Side-chain replacements in a minibinder for an archaeal cofactor biosynthesis protein

The target was the dinitrogenase iron-molybdenum cofactor biosynthesis protein from Thermoplasmatales archaeon, or possibly one domain of it.

Target sequence: MHHQEMSQMWNSHGEIVGGDRMKVLITADGEDLEAKVDVKFGRAPYFLIVDTDNLSFEAMKNEAANEFGGAGVKAAQSVINKGVEAVITGNIGPNAYQVLRRAGIRIFKAGGKKVREAIEDLKNNELEEIVSPGPRGMFK

Starting binder sequence: EEEEEEELEELEEELEDFIKIFLEAAEYLEERLFNPEEGITREEAEFYIDELYDSLYLIRMLIFEIEERRAR

This is the structural model for those sequences.
């Protein structure tokens, strides 16, 4: 018998399998699901941590957003401490990307979409996964 | 003992990765600053400056960790 306590997150092809039970963090320009996914990861004003099963969420300020330098890495470390399985964001720099990926967190691109829409797109495997941002990421 | 050497080698690889990220960001910032047809925007400059600081933060932490392991 399968142990159903663990969320079945990804199949052998990297697709979300069968479950709505996923904890995701979204970088956002506001404090609720009607806000937009922010176009930048490290300096987004808010993080929304959402349970995809029932859309319950917690909003918090990204304390790194106004730091002089180092915002991306500090934001990434904060995200890791929240125990999320995935991040939905806009553009992400190569340092923050590498920190999140080394922690096993997958990153999906949805800058400018409503948060609610981006969550639905993730659940339907319709979001682009960021797999190689490069040093020119935001300004290619 | 071989596990410890593999862990140190992984840390050294990680350090090399962030050094490369630093150098590429610095090179691109330089290219944009000296573009005679277009200047760099404030947003572009801030992005690459942030990446340089992010890389340095990680490089410093990795150097500390590597030196700690070598001292054992």
């Amino acid at each position: 018998m399968h142990h159903q306590e663990m969320s079945q997150m990804w199949n052998s092809h990297g697709e979300i399998v069968g479950g709505d039970r996923m904890k995701v963090l979204i970088t956002a320009d506001g404090e609720d699901l009607e806000a937009k996914v922010d176009v930048k990861f490290g300096r987004a004003p808010y993080f929304l941590i959402v349970d995809t099963d029932n859309l319950s969420f917690e909003a918090m300020k990204n304390e790194a957003a106004n730091e002089f330098g180092g915002a991306g890495v500090k934001a990434a470390q904060s995200v890791i401490n929240k125990g999320v399985e995935a991040v939905i964001t806009g553009n992400i720099g190569p340092n923050a990307y590498q920190v999140l990926r080394r922690a096993g967190i997958r990153i999906f691109k949805a800058g400018g979409k409503k948060v609610r829409e981006a969550i639905e797109d993730l659940k339907n495997n319709e979001l682009e996964e960021i797999v190689s941002p490069g040093p020119r990421g935001m300004f290619k | 003992e071989e596990e410890e050497e593999e862990e140190l080698e992984e840390l050294e690889e990680e350090l090399e990765d962030f050094i490369k990220i630093f150098l590429e960001a610095a090179e691109y910032l330089e290219e944009r600053l000296f573009n005679p047809e277009e200047g760099i925007t404030r947003e572009e400059a801030e992005f690459y400056i942030d990446e340089l600081y992010d890389s340095l933060y990680l490089i410093r932490m990795l150097i500390f960790e590597i030196e700690e392991r070598r001292a054992r």

All structures, and all judgments of whether a change helped, hurt or preserved binding, came from computation rather than measurement.

The first mutant carried Phe47Tyr, in the binder's second helix, where the phenylalanine rested against the target's Gly93, Met138 and Phe139. With this replacement, the starting design was predicted to be outperformed as a binder. The tyrosine stayed against Gly93 and Phe139, traded Met138 for Arg136 and Gly137, and hydrogen-bonded to the backbone of Pro135 and Gly137. Its hydroxyl probably helped by reaching polar groups without sacrificing the ring's packing. This mutant became the current lead.

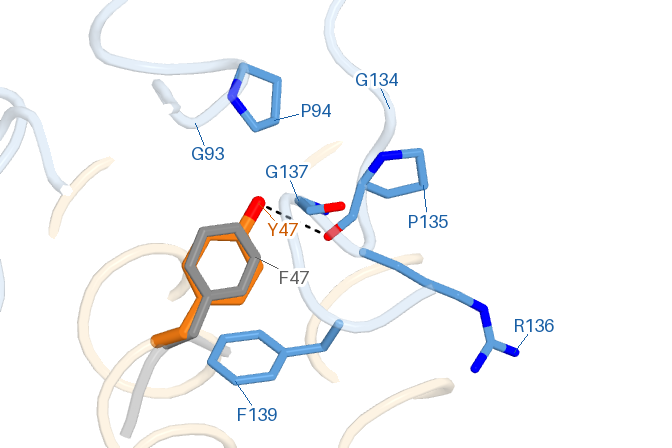
Phe47Tyr beside the target's Gly93, Pro135, Gly137 and Phe139, with the old side chain gray, the new one orange and target residues blue. Here and below, any dashes link polar atoms that lie close in one sampled model; the text follows the consensus of the predictions, so the two can differ.

Phe18His changed a ring in the binder's first helix that lay against the target's Asn95 and Gln98. Relative to the current lead, predicted affinity was raised. Histidine kept both contacts and added a hydrogen bond to Asn95, suggesting that a polar ring suited these amide neighbors better. Binder Tyr47 meanwhile exchanged its bond to the target's Pro135 for one to Lys40. His18 was carried forward.

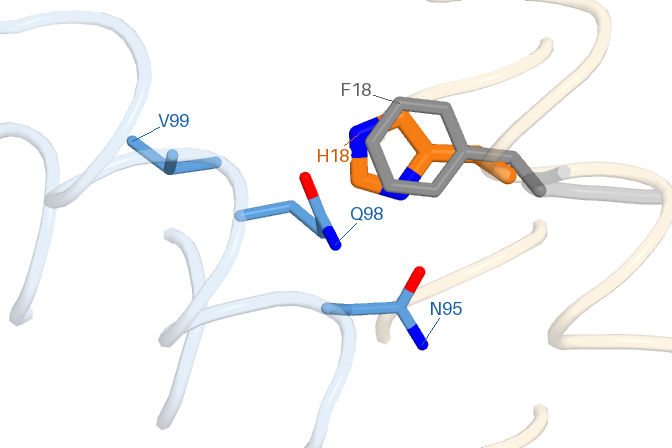
Phe18His with the target's Asn95, Gln98 and Val99.

Tyr48Trp replaced a second-helix residue that touched the target's Pro135, Met138 and Phe139 and hydrogen-bonded to the Pro135 backbone. When it was modeled, the stability of the complex was essentially unaffected. Tryptophan gave up the hydrogen bond and Met138 but reached Pro94, so its broader ring may have made up for the losses. Tyr48 stayed.

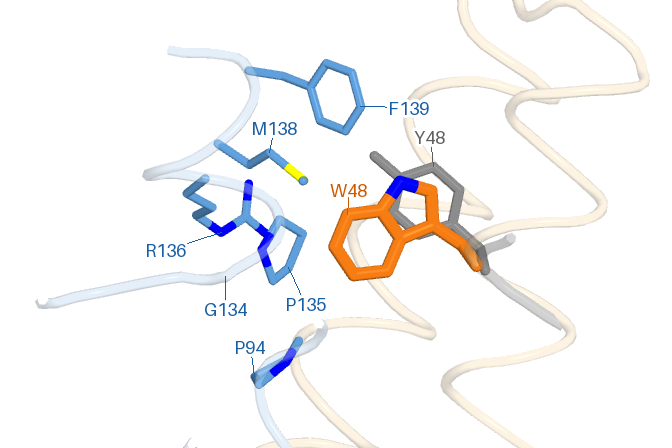
Tyr48Trp among the target's Pro94, Pro135, Met138 and Phe139.

Ile21Tyr altered a first-helix side chain that sat against the target's Pro94 and Asn95. The binder ended up binding far worse in the prediction. Tyrosine kept those neighbors, reached Pro135 and hydrogen-bonded to Gln98, while binder Asp17 lost its salt bridge to the target's Arg102. The contacts alone did not explain so large a drop, though the ring may have been too bulky for the site. Ile21 was retained.

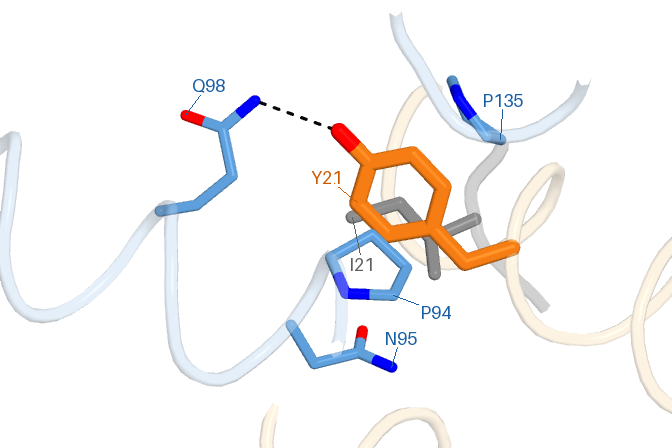
Ile21Tyr with the target's Pro94, Asn95, Gln98 and Pro135.

The next mutant combined Glu14Gln and Leu58Met. The first-helix glutamate touched the target's Arg102, and the second-helix leucine lay against Val73 and Val99. It seemed that the pair left predicted affinity higher. Both new residues kept the same partners, while binder His18 gained a hydrogen bond to the target's Arg102 and binder Asp50 a salt bridge to Lys40. Flexible methionine may have fitted the valines better, and glutamine had no salt bridge to lose, since Glu14's had lapsed with Phe18His. Neither was tested alone, so neither could take the credit, and both entered the current lead.

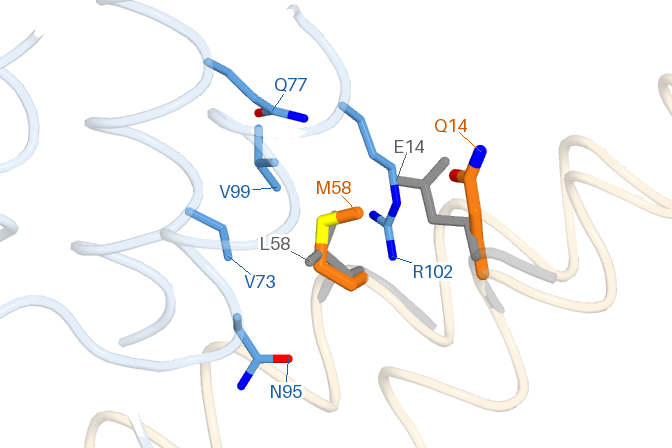
Glu14Gln and Leu58Met with the target's Val73, Val99 and Arg102.

Glu51Leu changed a second-helix residue that nestled against the target's Gly93, Pro94, Asn95 and Met138 and hydrogen-bonded to Asn95, including its backbone. With this replacement, the current lead was predicted to remain by far the better binder. Leucine touched only Pro94 and Pro135. Lacking a carboxylate, it probably left the polar groups of Asn95 without a key partner. Glu51 was kept.

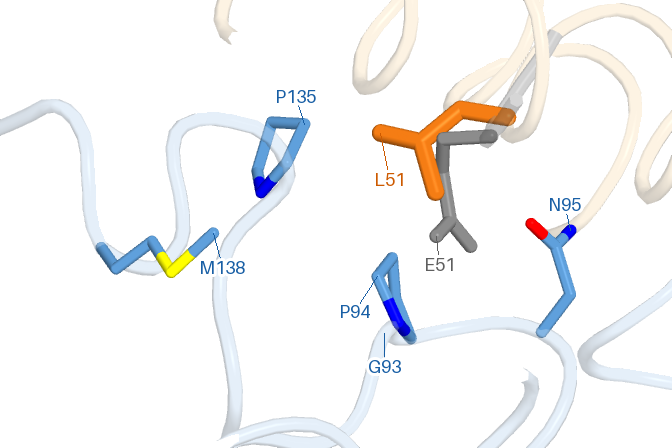
Glu51Leu with the target's Gly93, Pro94, Asn95, Pro135 and Met138.

Tyr53Leu, also in the second helix, replaced a ring lying on the target's loop residues Phe68 and Gly69. Compared with the current lead, computed affinity was neither raised nor lowered. Leucine touched Gly69 alone, which suggested that the aromatic contact with Phe68 contributed little. The current lead was unchanged.

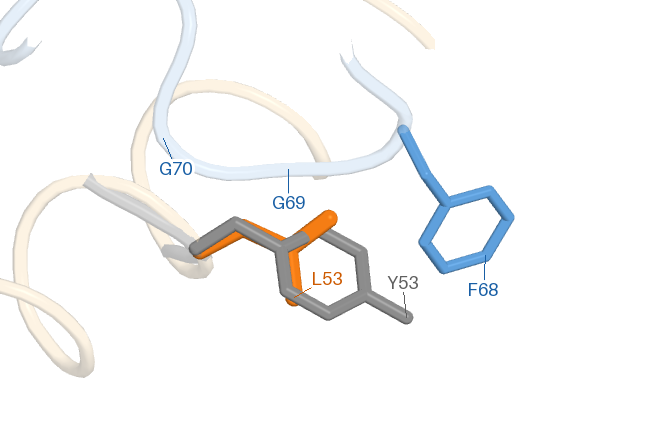
Tyr53Leu beside the target's Phe68, Gly69 and Gly70.

Asp54Trp altered a second-helix residue that fitted against the target's Gly70, Gly72, Val73 and Asn95 and hydrogen-bonded to the backbone of Ala71, Gly72 and Val73. When it was modeled, the complex was severely destabilized. The mutant could not be placed reliably on the target, so its contacts were unknown. Aspartate probably capped the start of a target helix, where backbone NH groups welcome a negative charge, and a bulky indole could neither do that nor easily fit. Asp54 stayed.

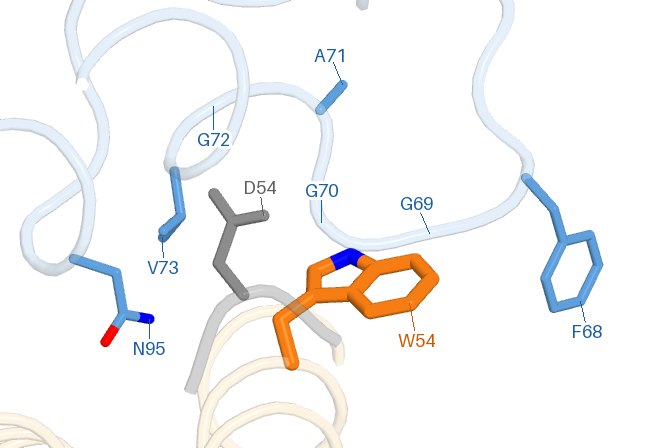
Asp54Trp with the target's Gly70, Ala71, Gly72, Val73 and Asn95.

Another mutant paired Glu24Asn with Tyr53Leu. The first-helix glutamate touched the target's Pro135, and the tyrosine covered Phe68 and Gly69. The binder was predicted to end up binding about as well as before. Both new side chains kept those partners. Since Tyr53Leu had been neutral alone, position 24 apparently did not need its charge. Neither replacement was adopted.

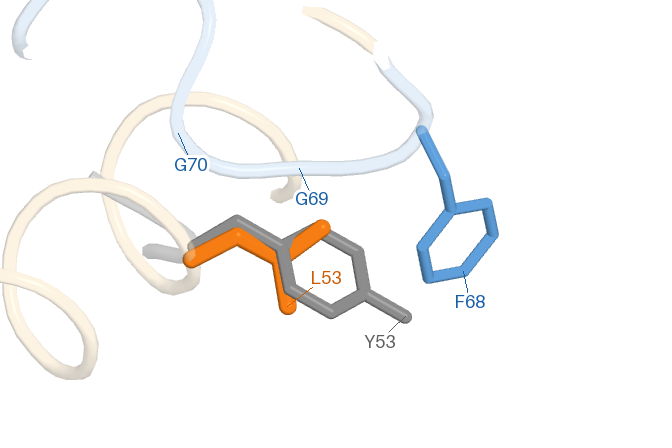
Tyr53Leu, from the mutant also carrying Glu24Asn, beside the target's Phe68, Gly69 and Gly70.

Arg69Val fell near the binder's C-terminus, where the arginine had no consistent contact with the target. It appeared to leave predicted affinity where it was. Valine made no steady contact either, as would fit a position outside the interface. Arg69 remained.

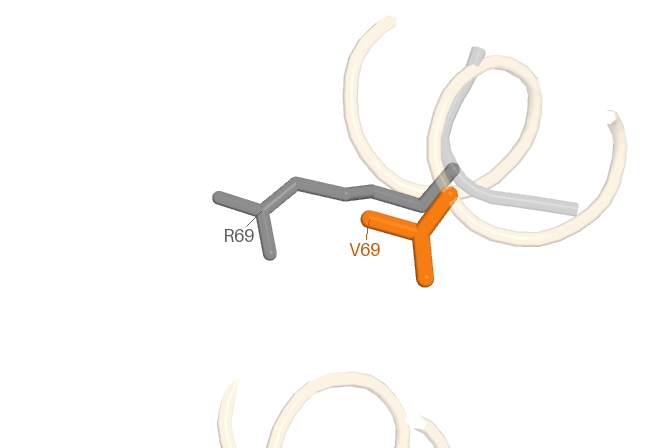
Arg69Val, with no target residue near enough to be drawn.

Glu31Ile replaced a first-helix glutamate that formed a salt bridge with the target's Arg136. With this change, the current lead was predicted to be matched as a binder. Isoleucine found no lasting partner on the target. The lost ion pair was probably worth little, as is common when water competes for the charges. The replacement was not kept.

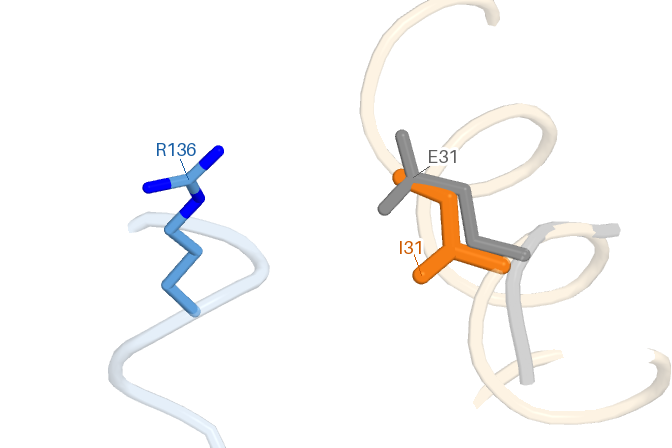
Glu31Ile near the target's Arg136.

Glu10Ile and Glu44Gln were made together. Glu10, in the first helix, had no steady partner on the target, while Glu44, in the second, leaned on its Phe139. Against the current lead, expected affinity moved neither up nor down. Ile10 stayed clear and Gln44 still met Phe139, presumably because that contact relied on the side chain's shape more than its charge. Both glutamates were retained.

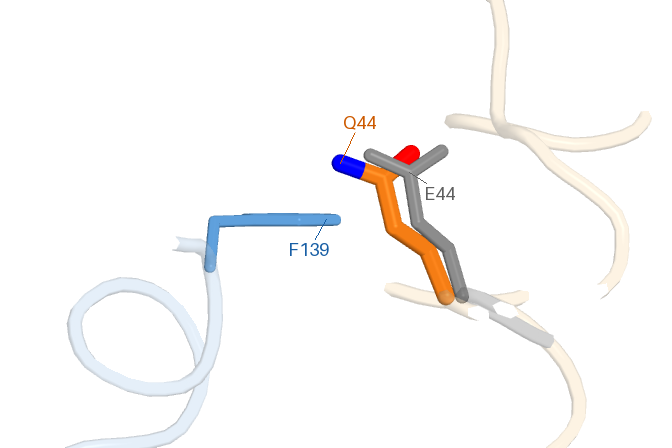
Glu44Gln, from the mutant also carrying Glu10Ile, beside the target's Phe139.

Gln14Arg came with Asp54Leu. The glutamine touched the target's Arg102, and the aspartate bonded to its backbone from Ala71 to Val73. When the pair was modeled, the complex was greatly destabilized. No trustworthy binding arrangement emerged. Leucine is close to aspartate in size but cannot accept hydrogen bonds, so the earlier tryptophan result made position 54 the likelier cause. Repulsion between binder Arg14 and target Arg102 could also have contributed. Neither replacement was carried forward.

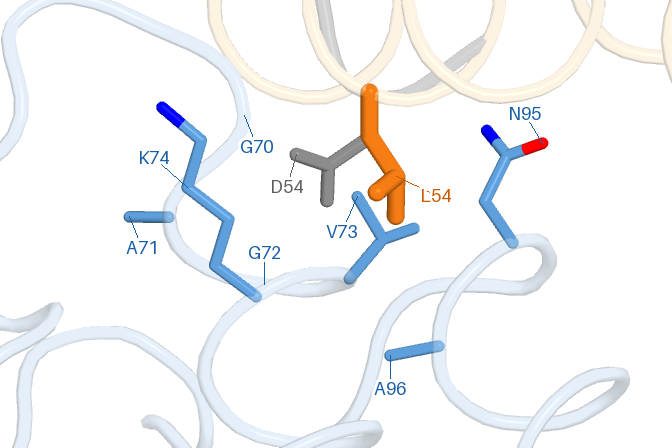
Asp54Leu, laid onto the earlier design's pose, with the target's Gly70, Ala71, Gly72, Val73 and Asn95.

Glu65Lys reversed a charge late in the second helix, where the glutamate did not regularly meet the target. In the prediction, the binder ended up binding much as before. Lysine also stayed out of contact, so the charge here probably mattered little. The current lead kept Glu65.

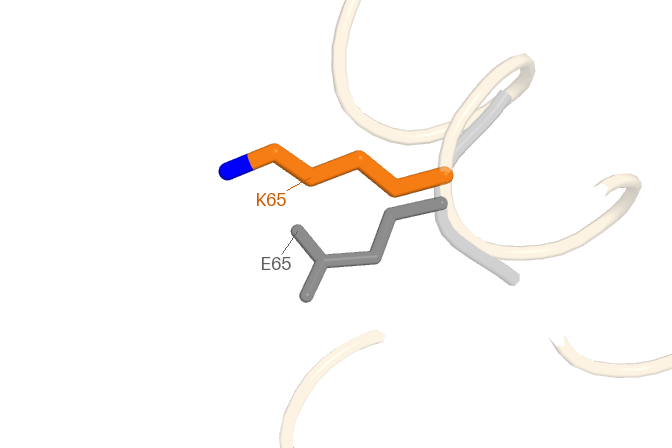
Glu65Lys, with no target residue close enough to appear.

Tyr57Leu changed a second-helix residue that lay along the target's Val73 and Lys74 and hydrogen-bonded to Gln77. It seemed to leave computed affinity unchanged. Leucine preserved the packing without the hydrogen bond, suggesting that nonpolar cover was enough at this spot. Tyr57 stayed.

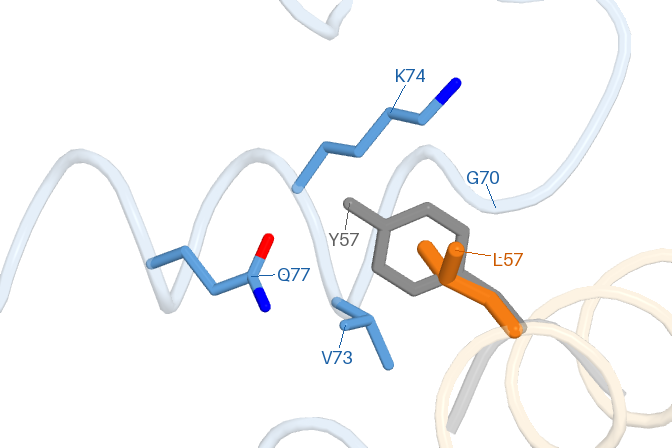
Tyr57Leu with the target's Val73, Lys74 and Gln77.

Glu43Ile altered a second-helix residue that only grazed the target's Phe139. The mutant was predicted to match the current lead. Isoleucine made no persistent contact, probably being too far out to use the nearby ring. Binder Asp50 lost its salt bridge to the target's Lys40, as in several other neutral mutants, so that pairing looked dispensable. Glu43 was kept.

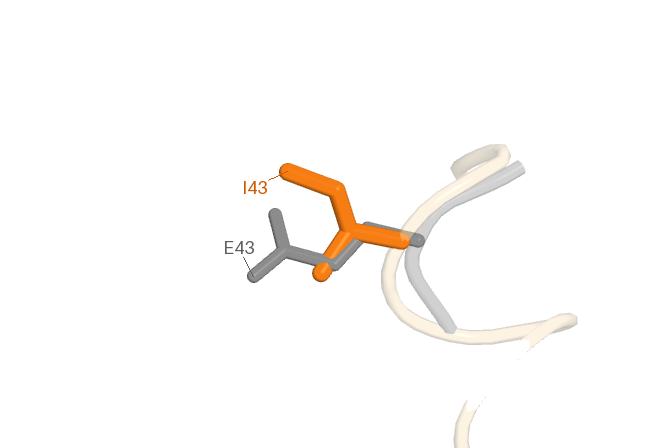
Glu43Ile, with no target residue within drawing distance.

Asp17Ser was combined with Glu43Tyr. The first-helix aspartate formed a salt bridge with the target's Arg102, and the glutamate brushed Phe139. Relative to the current lead, predicted affinity was about the same. Serine hydrogen-bonded to the target's Gln98 instead, perhaps offsetting the lost ion pair, while tyrosine still only skimmed Phe139. Neither was adopted.

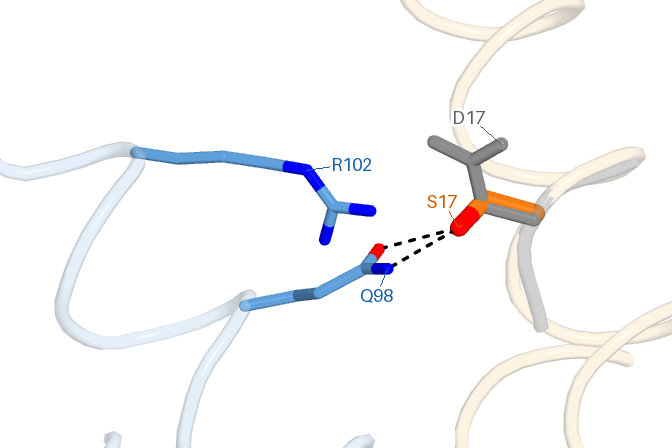
Asp17Ser, from the mutant also carrying Glu43Tyr, with the target's Gln98 and Arg102.

The best design overall carried Glu14Gln, Phe18His, Phe47Tyr and Leu58Met. It was predicted to bind far better than the starting design, with a confidently modeled interface.

Final binder sequence: EEEEEEELEELEEQLEDHIKIFLEAAEYLEERLFNPEEGITREEAEYYIDELYDSLYMIRMLIFEIEERRAR

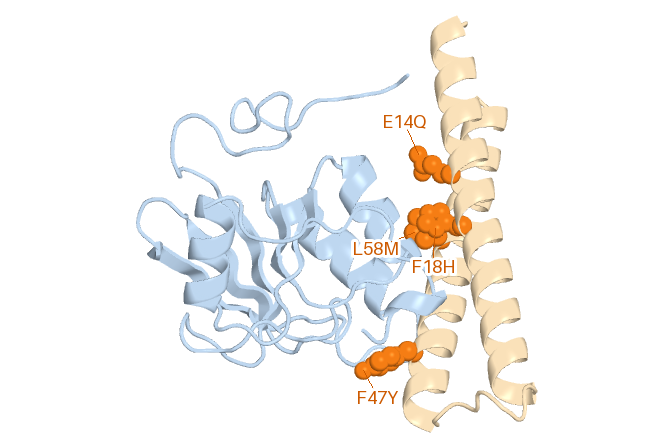
The whole final complex, with the target pale blue, the binder pale orange and the side chains that differ from the start as orange spheres.

Above all, the predictions favored keeping two carboxylates on the binder's second helix: Asp54 against the target backbone from Ala71 to Val73, and Glu51 against the target's Asn95. Every mutant that put a hydrophobic residue at either position was predicted to bind far worse. Binder position 21, against the target's Pro94, did much better with a compact aliphatic side chain than with tyrosine.

Around these anchors, the predictions favored rings that could also form hydrogen bonds, with binder His18 by the target's Asn95 and Arg102 and binder Tyr47 by its Lys40 and Phe139. The hydrogen bonds of Tyr47 did not persist in the final model, so the reason for its advantage remained uncertain. Binder Met58, on the target's Val73 and Val99, and binder Gln14, beside its Arg102, were supported only as a pair.

Elsewhere the binder had latitude. Position 48 accepted either tyrosine or tryptophan, positions 53 and 57 accepted leucine, and the tested changes at 10, 17, 24, 31, 43, 44, 65 and 69 brought no predicted gain or loss, making them poor places to seek affinity. The changes to avoid, by these predictions, were a bulky ring at position 21 and hydrophobic side chains in place of the carboxylates at 51 and 54.